A tryptophan lies among the strands of this site on a DUF3558 domain-containing protein from Amycolatopsis, a surface it shares with other nonpolar side chains and a loop bearing consecutive prolines. Variants of a 63-residue minibinder were ranked against it, each step being made on the incumbent, the best design so far. All structures and binding outcomes came from a prediction model's assessment of the interface, and none was measured.

Target: MSALAAATVASLVACSGGGAADNNSSPSSSAPDASSSSADPSLKVPAPLPTQELLSDPCSALTDAQLADIGLAPPGKVSQGPPDLCGWSASTIPENRVNVGAVPQNKGGISDIYDQKAQQAYFQPVTVNGYPGVLAAADDLRSSGTCSLWVGITDQLAFTVVTMITTGQNKPKTCESAQKIGAAVVTHLKGAA

Starting binder: LEEKKKAYVRYLVQFGGSPILLKELVEKIKRELSEEEVEEVLEKAKENVAKKLFERFKKVVDA

Predicted starting complex, target first:
């Protein structure tokens, strides 16, 4: 049905004379969107978890009891990044490995991973022990046993779990394993709170 | 030295798809390794990633 033409306000106030610098940059705030915040409610953490232990020592992410439950062999070995990671081998199949570490370079936490969605070969949102997570990587190596998980633990920090399960019955379950390990890390951090 | 090169190959494979991390990784790699060693890391990474991803690594290294 008929739509009336909107009146266009095209009035320009000509120069305020006087050769003065025009300090009147009054941008009319005809901003249509009040908020460009990336505060997607699904990405907010329910309660921020402690970060200092994980940031200072990524091998603190899992306790020895948790490593035993998951089947990873202590001690972990720190790799200096970016990001700094702890690596463990599986106890019974040493070529299967897991890396875990916080990624402070992503200053928006899990939101930064969502901002990179177009660069990911796979992108599957998940919930990890009540925290926002995503399975995502730029190269899809899941059929080769590699899976990357990201978990937000504050609104400004996420950690990653990378499983590299090349051998055995858990190879097709690499992403399931990554989520189990991520959930254990969150459990540990909750206990430190 | 050999463990450091292995670690950098692993980091490129795992994180090289992130523009932020790739830039910081390459800067660190070039700061810590000789030009010959950088080429060794790149050749090994090439064996382990898709061609499209490796081309991105090469562009950042060559910049």
């Amino acid at each position: 049905m008929s739509a009336l033409a909107a009146a266009t306000v095209a009035s320009l106030v000509a120069c305020s004379g006087g050769g003065a610098a025009d300090n009147n940059s009054s941008p009319s705030s005809s901003a249509p969107d009040a908020s460009s915040s990336s505060a997607d409610p699904s990405l907010k953490v329910p309660a921020p978890l402690p970060t200092q232990e994980l940031l200072s020592d990524p091998c603190s992410a899992l306790t020895d009891a948790q490593l035993a439950d998951i089947g990873l062999a202590p001690p972990g070995k720190v790799s200096q990044g970016p990001p700094d990671l702890c690596g463990w081998s599986a106890s019974t199949i040493p070529e299967n490995r897991v890396n875990v570490g916080a990624v402070p370079q992503n200053k928006g936490g899990i939101s930064d991973i969502y901002d990179q969605k177009a660069q990911q070969a796979y992108f599957q949102p998940v919930t990890v022990n009540g925290y926002p997570g995503v399975l995502a990587a730029a190269d899809d190596l899941r059929s080769s046993g590699t899976c990357s998980l990201w978990v937000g633990i504050t609104d400004q920090l996420a950690f990653t779990v990378v499983t590299m399960i090349t051998t055995g019955q858990n190879k097709p379950k690499t992403c399931e394993s990554a989520q189990k390990i991520g959930a254990a890390v969150v459990t540990h951090l909750k206990g430190a709170a | 030295l050999e463990e450091k090169k292995k670690a950098y190959v692993r980091y490129l494979v795992q994180f090289g798809g992130s523009p932020i991390l790739l830039k910081e990784l390459v800067e660190k790699i070039k700061r810590e390794l000789s030009e010959e060693e950088v080429e060794e890391v790149l050749e090994k990474a090439k064996e382990n990633v898709a061609k499209k991803l490796f081309e991105r690594f090469k562009k950042v290294v060559d910049a």

In the first step, changing binder Gln14 to Asn improved predicted binding. From the first helix, glutamine had hydrogen-bonded to target Asn99 and rested against Val162. The shorter asparagine only grazed target Thr146, Val162 and Met164, so the contacts did not explain the gain. Asn14 was carried forward.

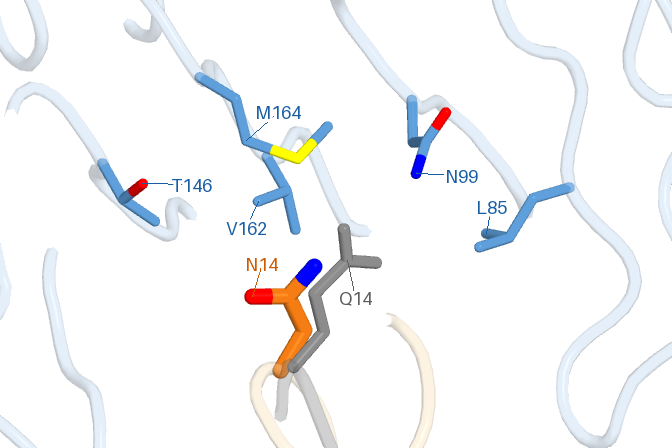
Gln14 to Asn near target Asn99, Thr146, Val162 and Met164, with the old side chain gray, the new one orange and target residues blue. Dashes in these pictures mark polar contacts in a single prediction; some don't hold up in repeat predictions, and the text doesn't count them.

When Glu24 to Thr and Val49 to Tyr went into the binder together, predicted affinity fell sharply. Glu24 had leaned on target Pro82, while Val49 had just brushed target Asp139. The variant could not be placed reliably, and neither change could be blamed alone. Both were dropped.

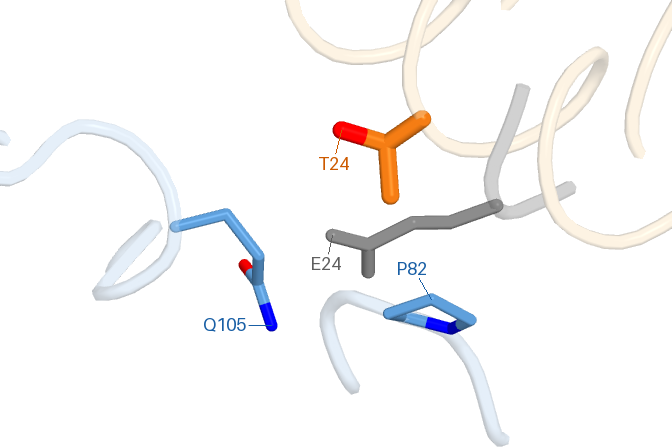
Glu24 to Thr beside target Pro82 and Gln105.

For binder Glu24 to Gln, modelled affinity was essentially unaltered. Both side chains lay against target Pro82, suggesting that this contact did not need a negative charge. The incumbent kept its glutamate.

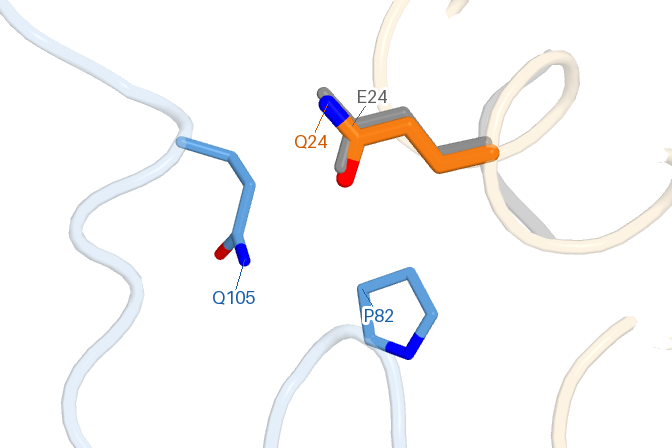
Glu24 to Gln beside target Pro82 and Gln105.

Val9 to Leu gave a better binder in the prediction. Neither residue at this first-helix position made steady contact with the target. Elsewhere, binder Val13 gained backbone-to-backbone hydrogen bonds with target Ala138 and Asp139 and settled against the latter, while binder Tyr11 and Leu21 lost their packing with target Ser79 and Pro83, respectively. Leucine may have acted indirectly, adjusting how the helix sat. Leu9 joined the incumbent.

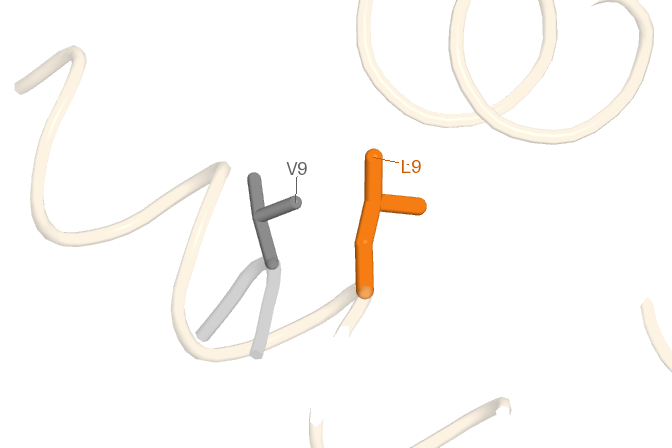
Val9 to Leu, with no target residue close enough to be drawn.

Modelling suggested that, upon changing Leu21 to Phe, the binder lost much of its affinity. From the second helix, leucine had nestled among target Pro82, Val103 and Gln105. Phenylalanine met only Pro82 and Pro83, and binder Pro19 parted from target Gln116. The rigid ring probably fitted this space poorly, and Leu21 stayed.

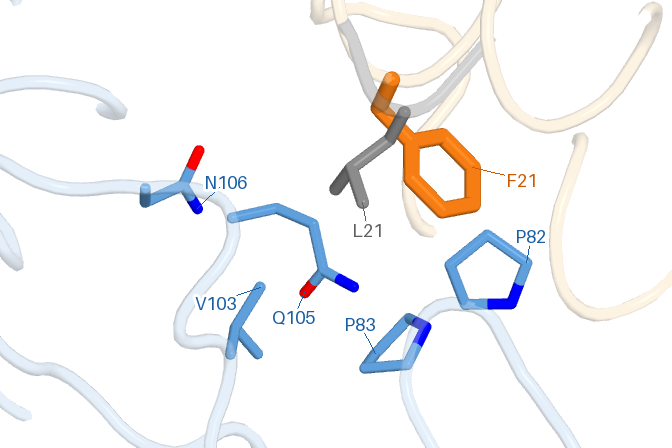
Leu21 to Phe among target Pro82, Pro83, Val103 and Gln105.

The model suggested that binder Ala50 to Leu left affinity far lower than before. This loop alanine had hydrogen-bonded through its backbone to target Asp139. With leucine, no dependable arrangement of the complex emerged, perhaps because the extra bulk obstructed that close approach. The change was discarded.

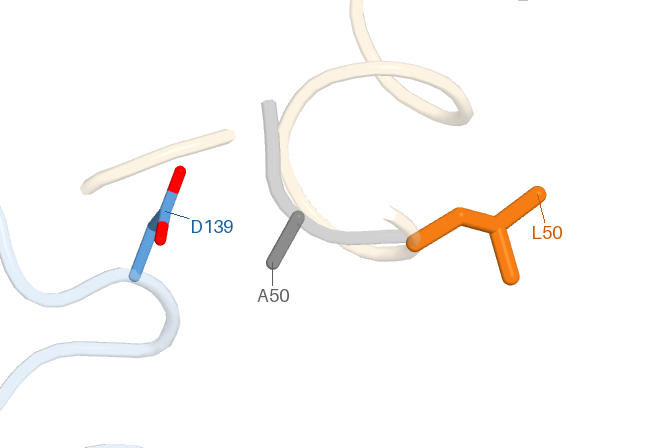
Ala50 to Leu next to target Asp139.

Changing binder Leu21 to Ile along with Glu24 to Leu weakened predicted binding. Ile21 traded leucine's partners for target Pro83 and Trp150, while Leu24 kept target Pro82 and added Gln105. The binder shifted, and its Tyr11 exchanged hydrogen bonding with target Ser79 for a bond to the Pro82 backbone. The effects of the two changes could not be separated, and neither was kept.

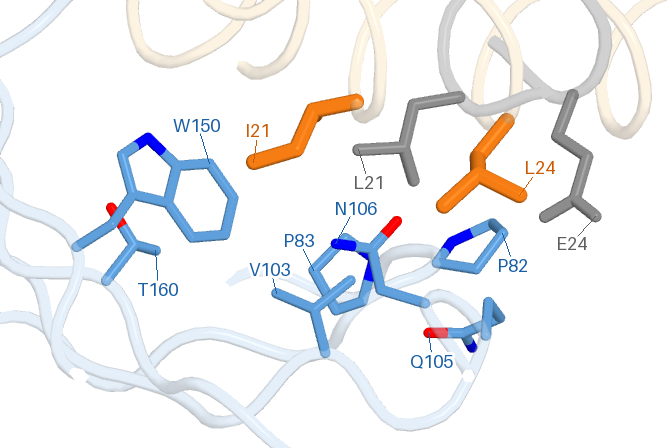
Leu21 to Ile and Glu24 to Leu near target Pro82, Pro83, Gln105 and Trp150.

When Arg10 to Phe and Glu24 to Gln were put into the binder, computed affinity rose. Arginine had scarcely reached target Asn99 and Met164, whereas phenylalanine covered Leu85, Asn99, Val162 and Met164, a largely nonpolar patch suited to an aromatic ring. Gln24 stayed against target Pro82 and added a hydrogen bond to Gln105.

Binder Phe15 also reached target Val162, binder Ile20 met target Gln105, and binder Ser18 bonded to target Asn106, although binder Tyr11 lost its bond to the target's Ser79 backbone. Gln24 alone had been neutral, which hinted that Phe10 mattered more, but that comparison came from an earlier incumbent. Both changes were carried forward.

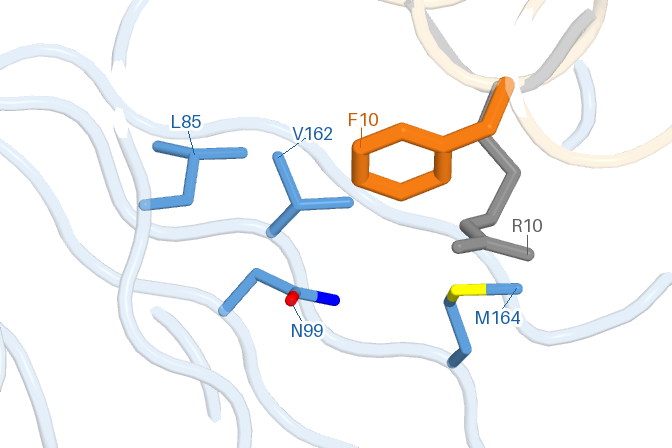
Arg10 to Phe facing target Leu85, Asn99, Val162 and Met164.

For binder Val49 to His, predicted affinity was severely compromised. Either residue only skimmed target Asp139, so the local contacts offered no explanation. Farther away, binder Gln24 lost its bond to target Gln105 and binder Leu25 left target Pro82, while binder Tyr11 and Lys28 gained bonds to the target backbone. Val49 was retained.

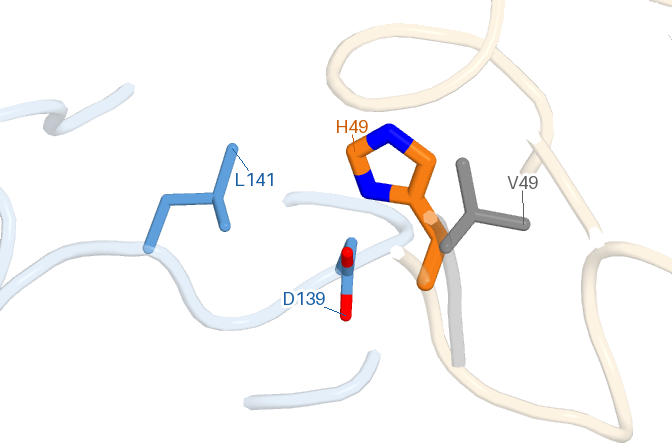
Val49 to His near target Asp139 and Leu141.

Tyr11 to Phe with Leu21 to Lys made a far worse binder in the model. Tyr11 had hydrogen-bonded to target Ser79 and lain along Gly81, Pro82, Pro83 and Leu85, while Leu21 had touched both target prolines, Val103 and Gln105. The variant had no trustworthy placement. Losing the hydroxyl, putting a charge in a mostly nonpolar spot, or both could have been responsible. The incumbent stood.

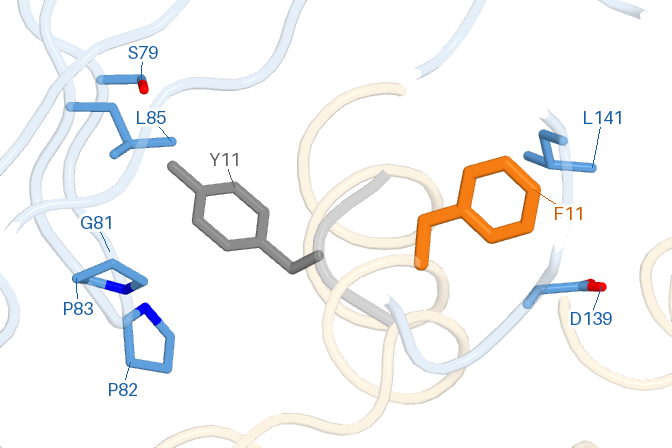
Tyr11 to Phe, with the variant laid onto the earlier design's pose, near target Ser79, Pro82, Pro83 and Leu85.

Modelling indicated that the binder lost affinity upon changing Gln24 to Trp. Tryptophan still contacted target Pro82 and Gln105, but without the hydrogen bond to Gln105. A slimmer polar side chain seemed better suited here, and Gln24 remained.

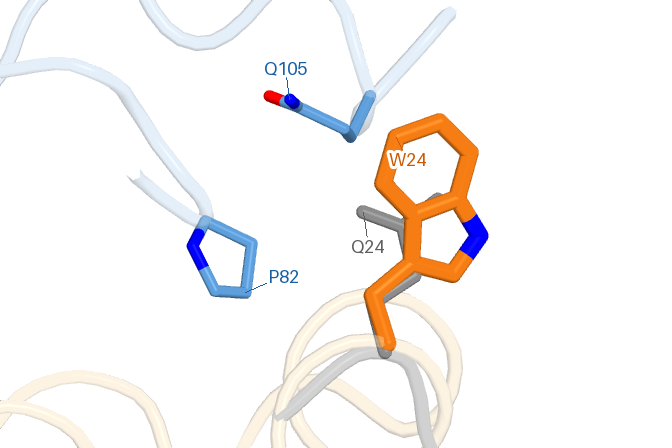
Gln24 to Trp beside target Pro82 and Gln105.

According to the model, binder Leu21 to Tyr left affinity much lower. Tyrosine touched target Gln105 and hydrogen-bonded to Asn106, but abandoned Pro82, Pro83 and Val103. Among other losses, binder Ser18 gave up its own bond to Asn106, and binder Pro19 again left target Gln116. As with phenylalanine, a ring apparently could not reproduce leucine's fit, and the change was rejected.

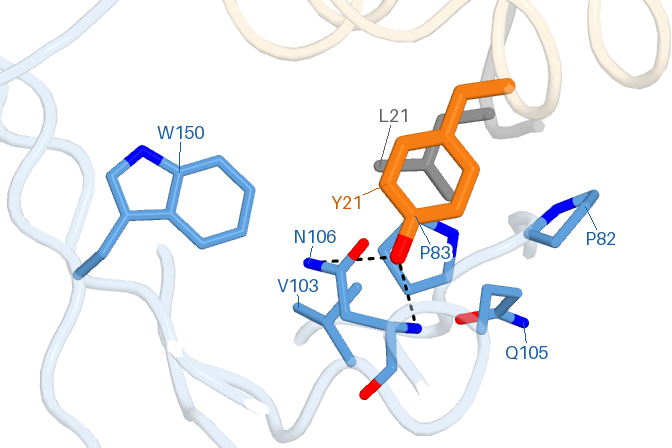
Leu21 to Tyr among target Pro82, Pro83, Val103, Gln105 and Asn106.

Changing binder Val13 to Ile and Ala50 to Ser had no appreciable effect on predicted binding. Ile13 preserved the backbone bonds to target Ala138 and Asp139 and the contact with Leu141, though it no longer pressed against Asp139. Ser50 kept its backbone bond to Asp139 and added a side-chain bond, and binder Lys52 bonded to the backbone of target Ala118. The added hydrogen bonds brought no net benefit, so the incumbent was unchanged.

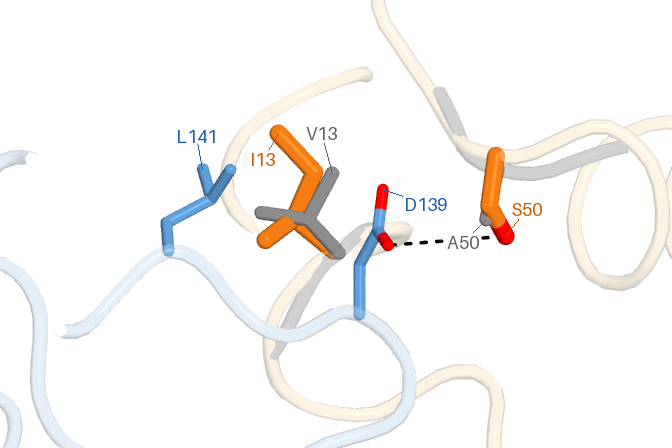
Val13 to Ile and Ala50 to Ser near target Asp139 and Leu141.

When Asn14 to Tyr was introduced into the binder, expected affinity fell steeply. In the incumbent, Asn14 by now hydrogen-bonded to target Ser148 and sat against Val162. Tyrosine touched Thr146 and Val162 but lacked that bond. Binder Phe15 also lost target Val162, and binder Ile20 and Gln24 lost interactions with target Gln105. The ring was probably too large for the position, and it was not kept.

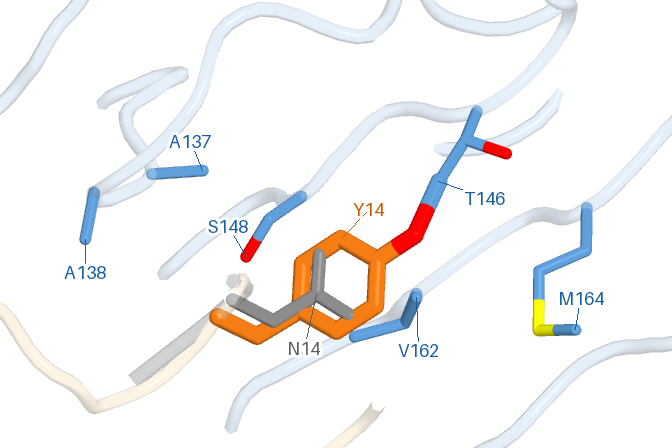
Asn14 to Tyr facing target Thr146, Ser148 and Val162.

For binder Asn14 to Gln, a return to the starting residue, computed affinity was compromised. Glutamine made the same contacts with target Ser148 and Val162, yet binder Phe15 lost target Val162, binder Leu21 lost target Pro83, and binder Gln24 lost its bond to target Gln105. The extra methylene may have nudged the rest of the interface out of place. Asn14 stayed, in agreement with the first step.

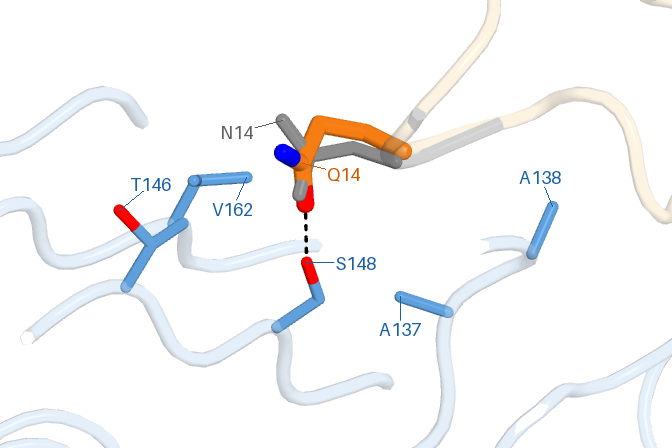
Asn14 to Gln facing target Thr146, Ser148 and Val162.

Phe15 to Arg yielded a much poorer predicted binder. Phenylalanine had been seated among target Pro83, Leu85, Trp150, Thr160 and Val162, and the model could not confidently position the arginine variant. Burying a charge on so nonpolar a surface was likely costly. The incumbent kept Phe15.

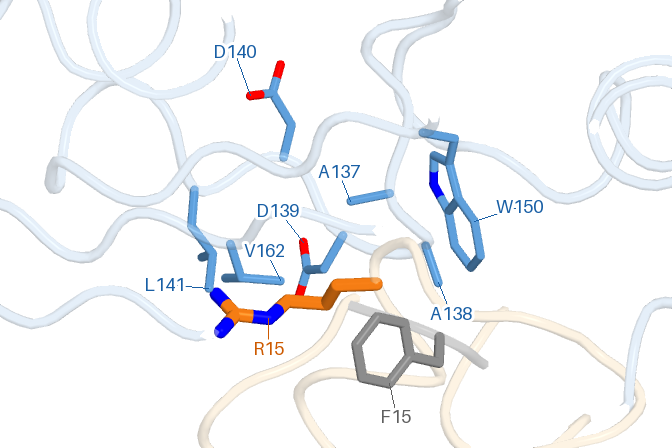
Phe15 to Arg, with the variant laid onto the earlier design's pose, near target Asp139, Trp150 and Val162.

Modelling suggested that, upon changing Tyr11 to Arg, the binder retained its affinity. Arginine kept the hydrogen bond to target Ser79 and the contacts with Gly81 and Pro82, replacing packing against Pro83 and Leu85 with bonds to the backbone of Gln80, Pro82 and Pro83. Binder Gln24 lost its bond to target Gln105, and binder Leu25 left Pro82. Gains and losses appeared to balance, and Tyr11 stayed.

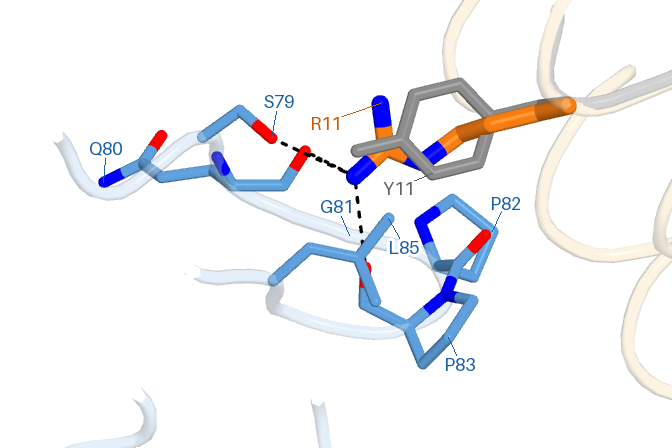
Tyr11 to Arg along target Ser79, Gln80, Gly81, Pro82 and Pro83.

The best design overall carried Val9 to Leu, Arg10 to Phe, Gln14 to Asn and Glu24 to Gln. It ranked far above the start in predicted binding, with a confidently modelled interface.

Final binder: LEEKKKAYLFYLVNFGGSPILLKQLVEKIKRELSEEEVEEVLEKAKENVAKKLFERFKKVVDA

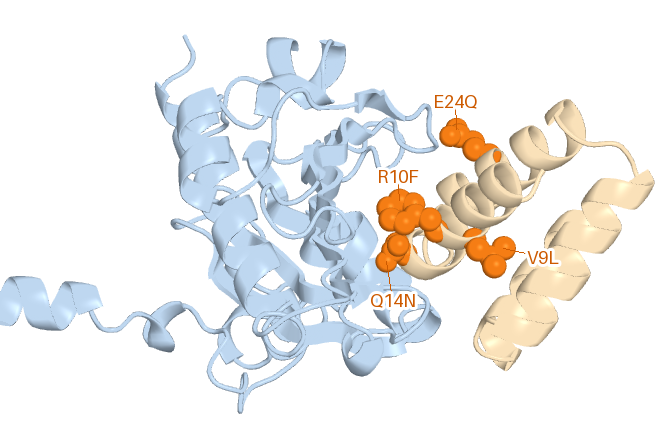
The whole final complex, with the target pale blue, the binder pale orange and the side chains that differ from the start as orange spheres.

For this target, the predictions favored a first helix that laid phenylalanines at binder positions 10 and 15 over the nonpolar strand surface, with a short amide at 14 near target Ser148. Binder position 11 accepted tyrosine or arginine, both able to hydrogen-bond to target Ser79 beside the proline loop. On the second helix, the model preferred leucine at 21 against the target's prolines and Val103, with a slim polar residue such as glutamine at 24. The backbones of binder positions 13 and 50 held target Asp139, with small residues tolerated at 50, and leucine at binder position 9 seemed to help without steady contact. The changes to avoid in the binder were rings at 14 or 21, tryptophan at 24, arginine at 15, histidine at 49 and leucine at 50.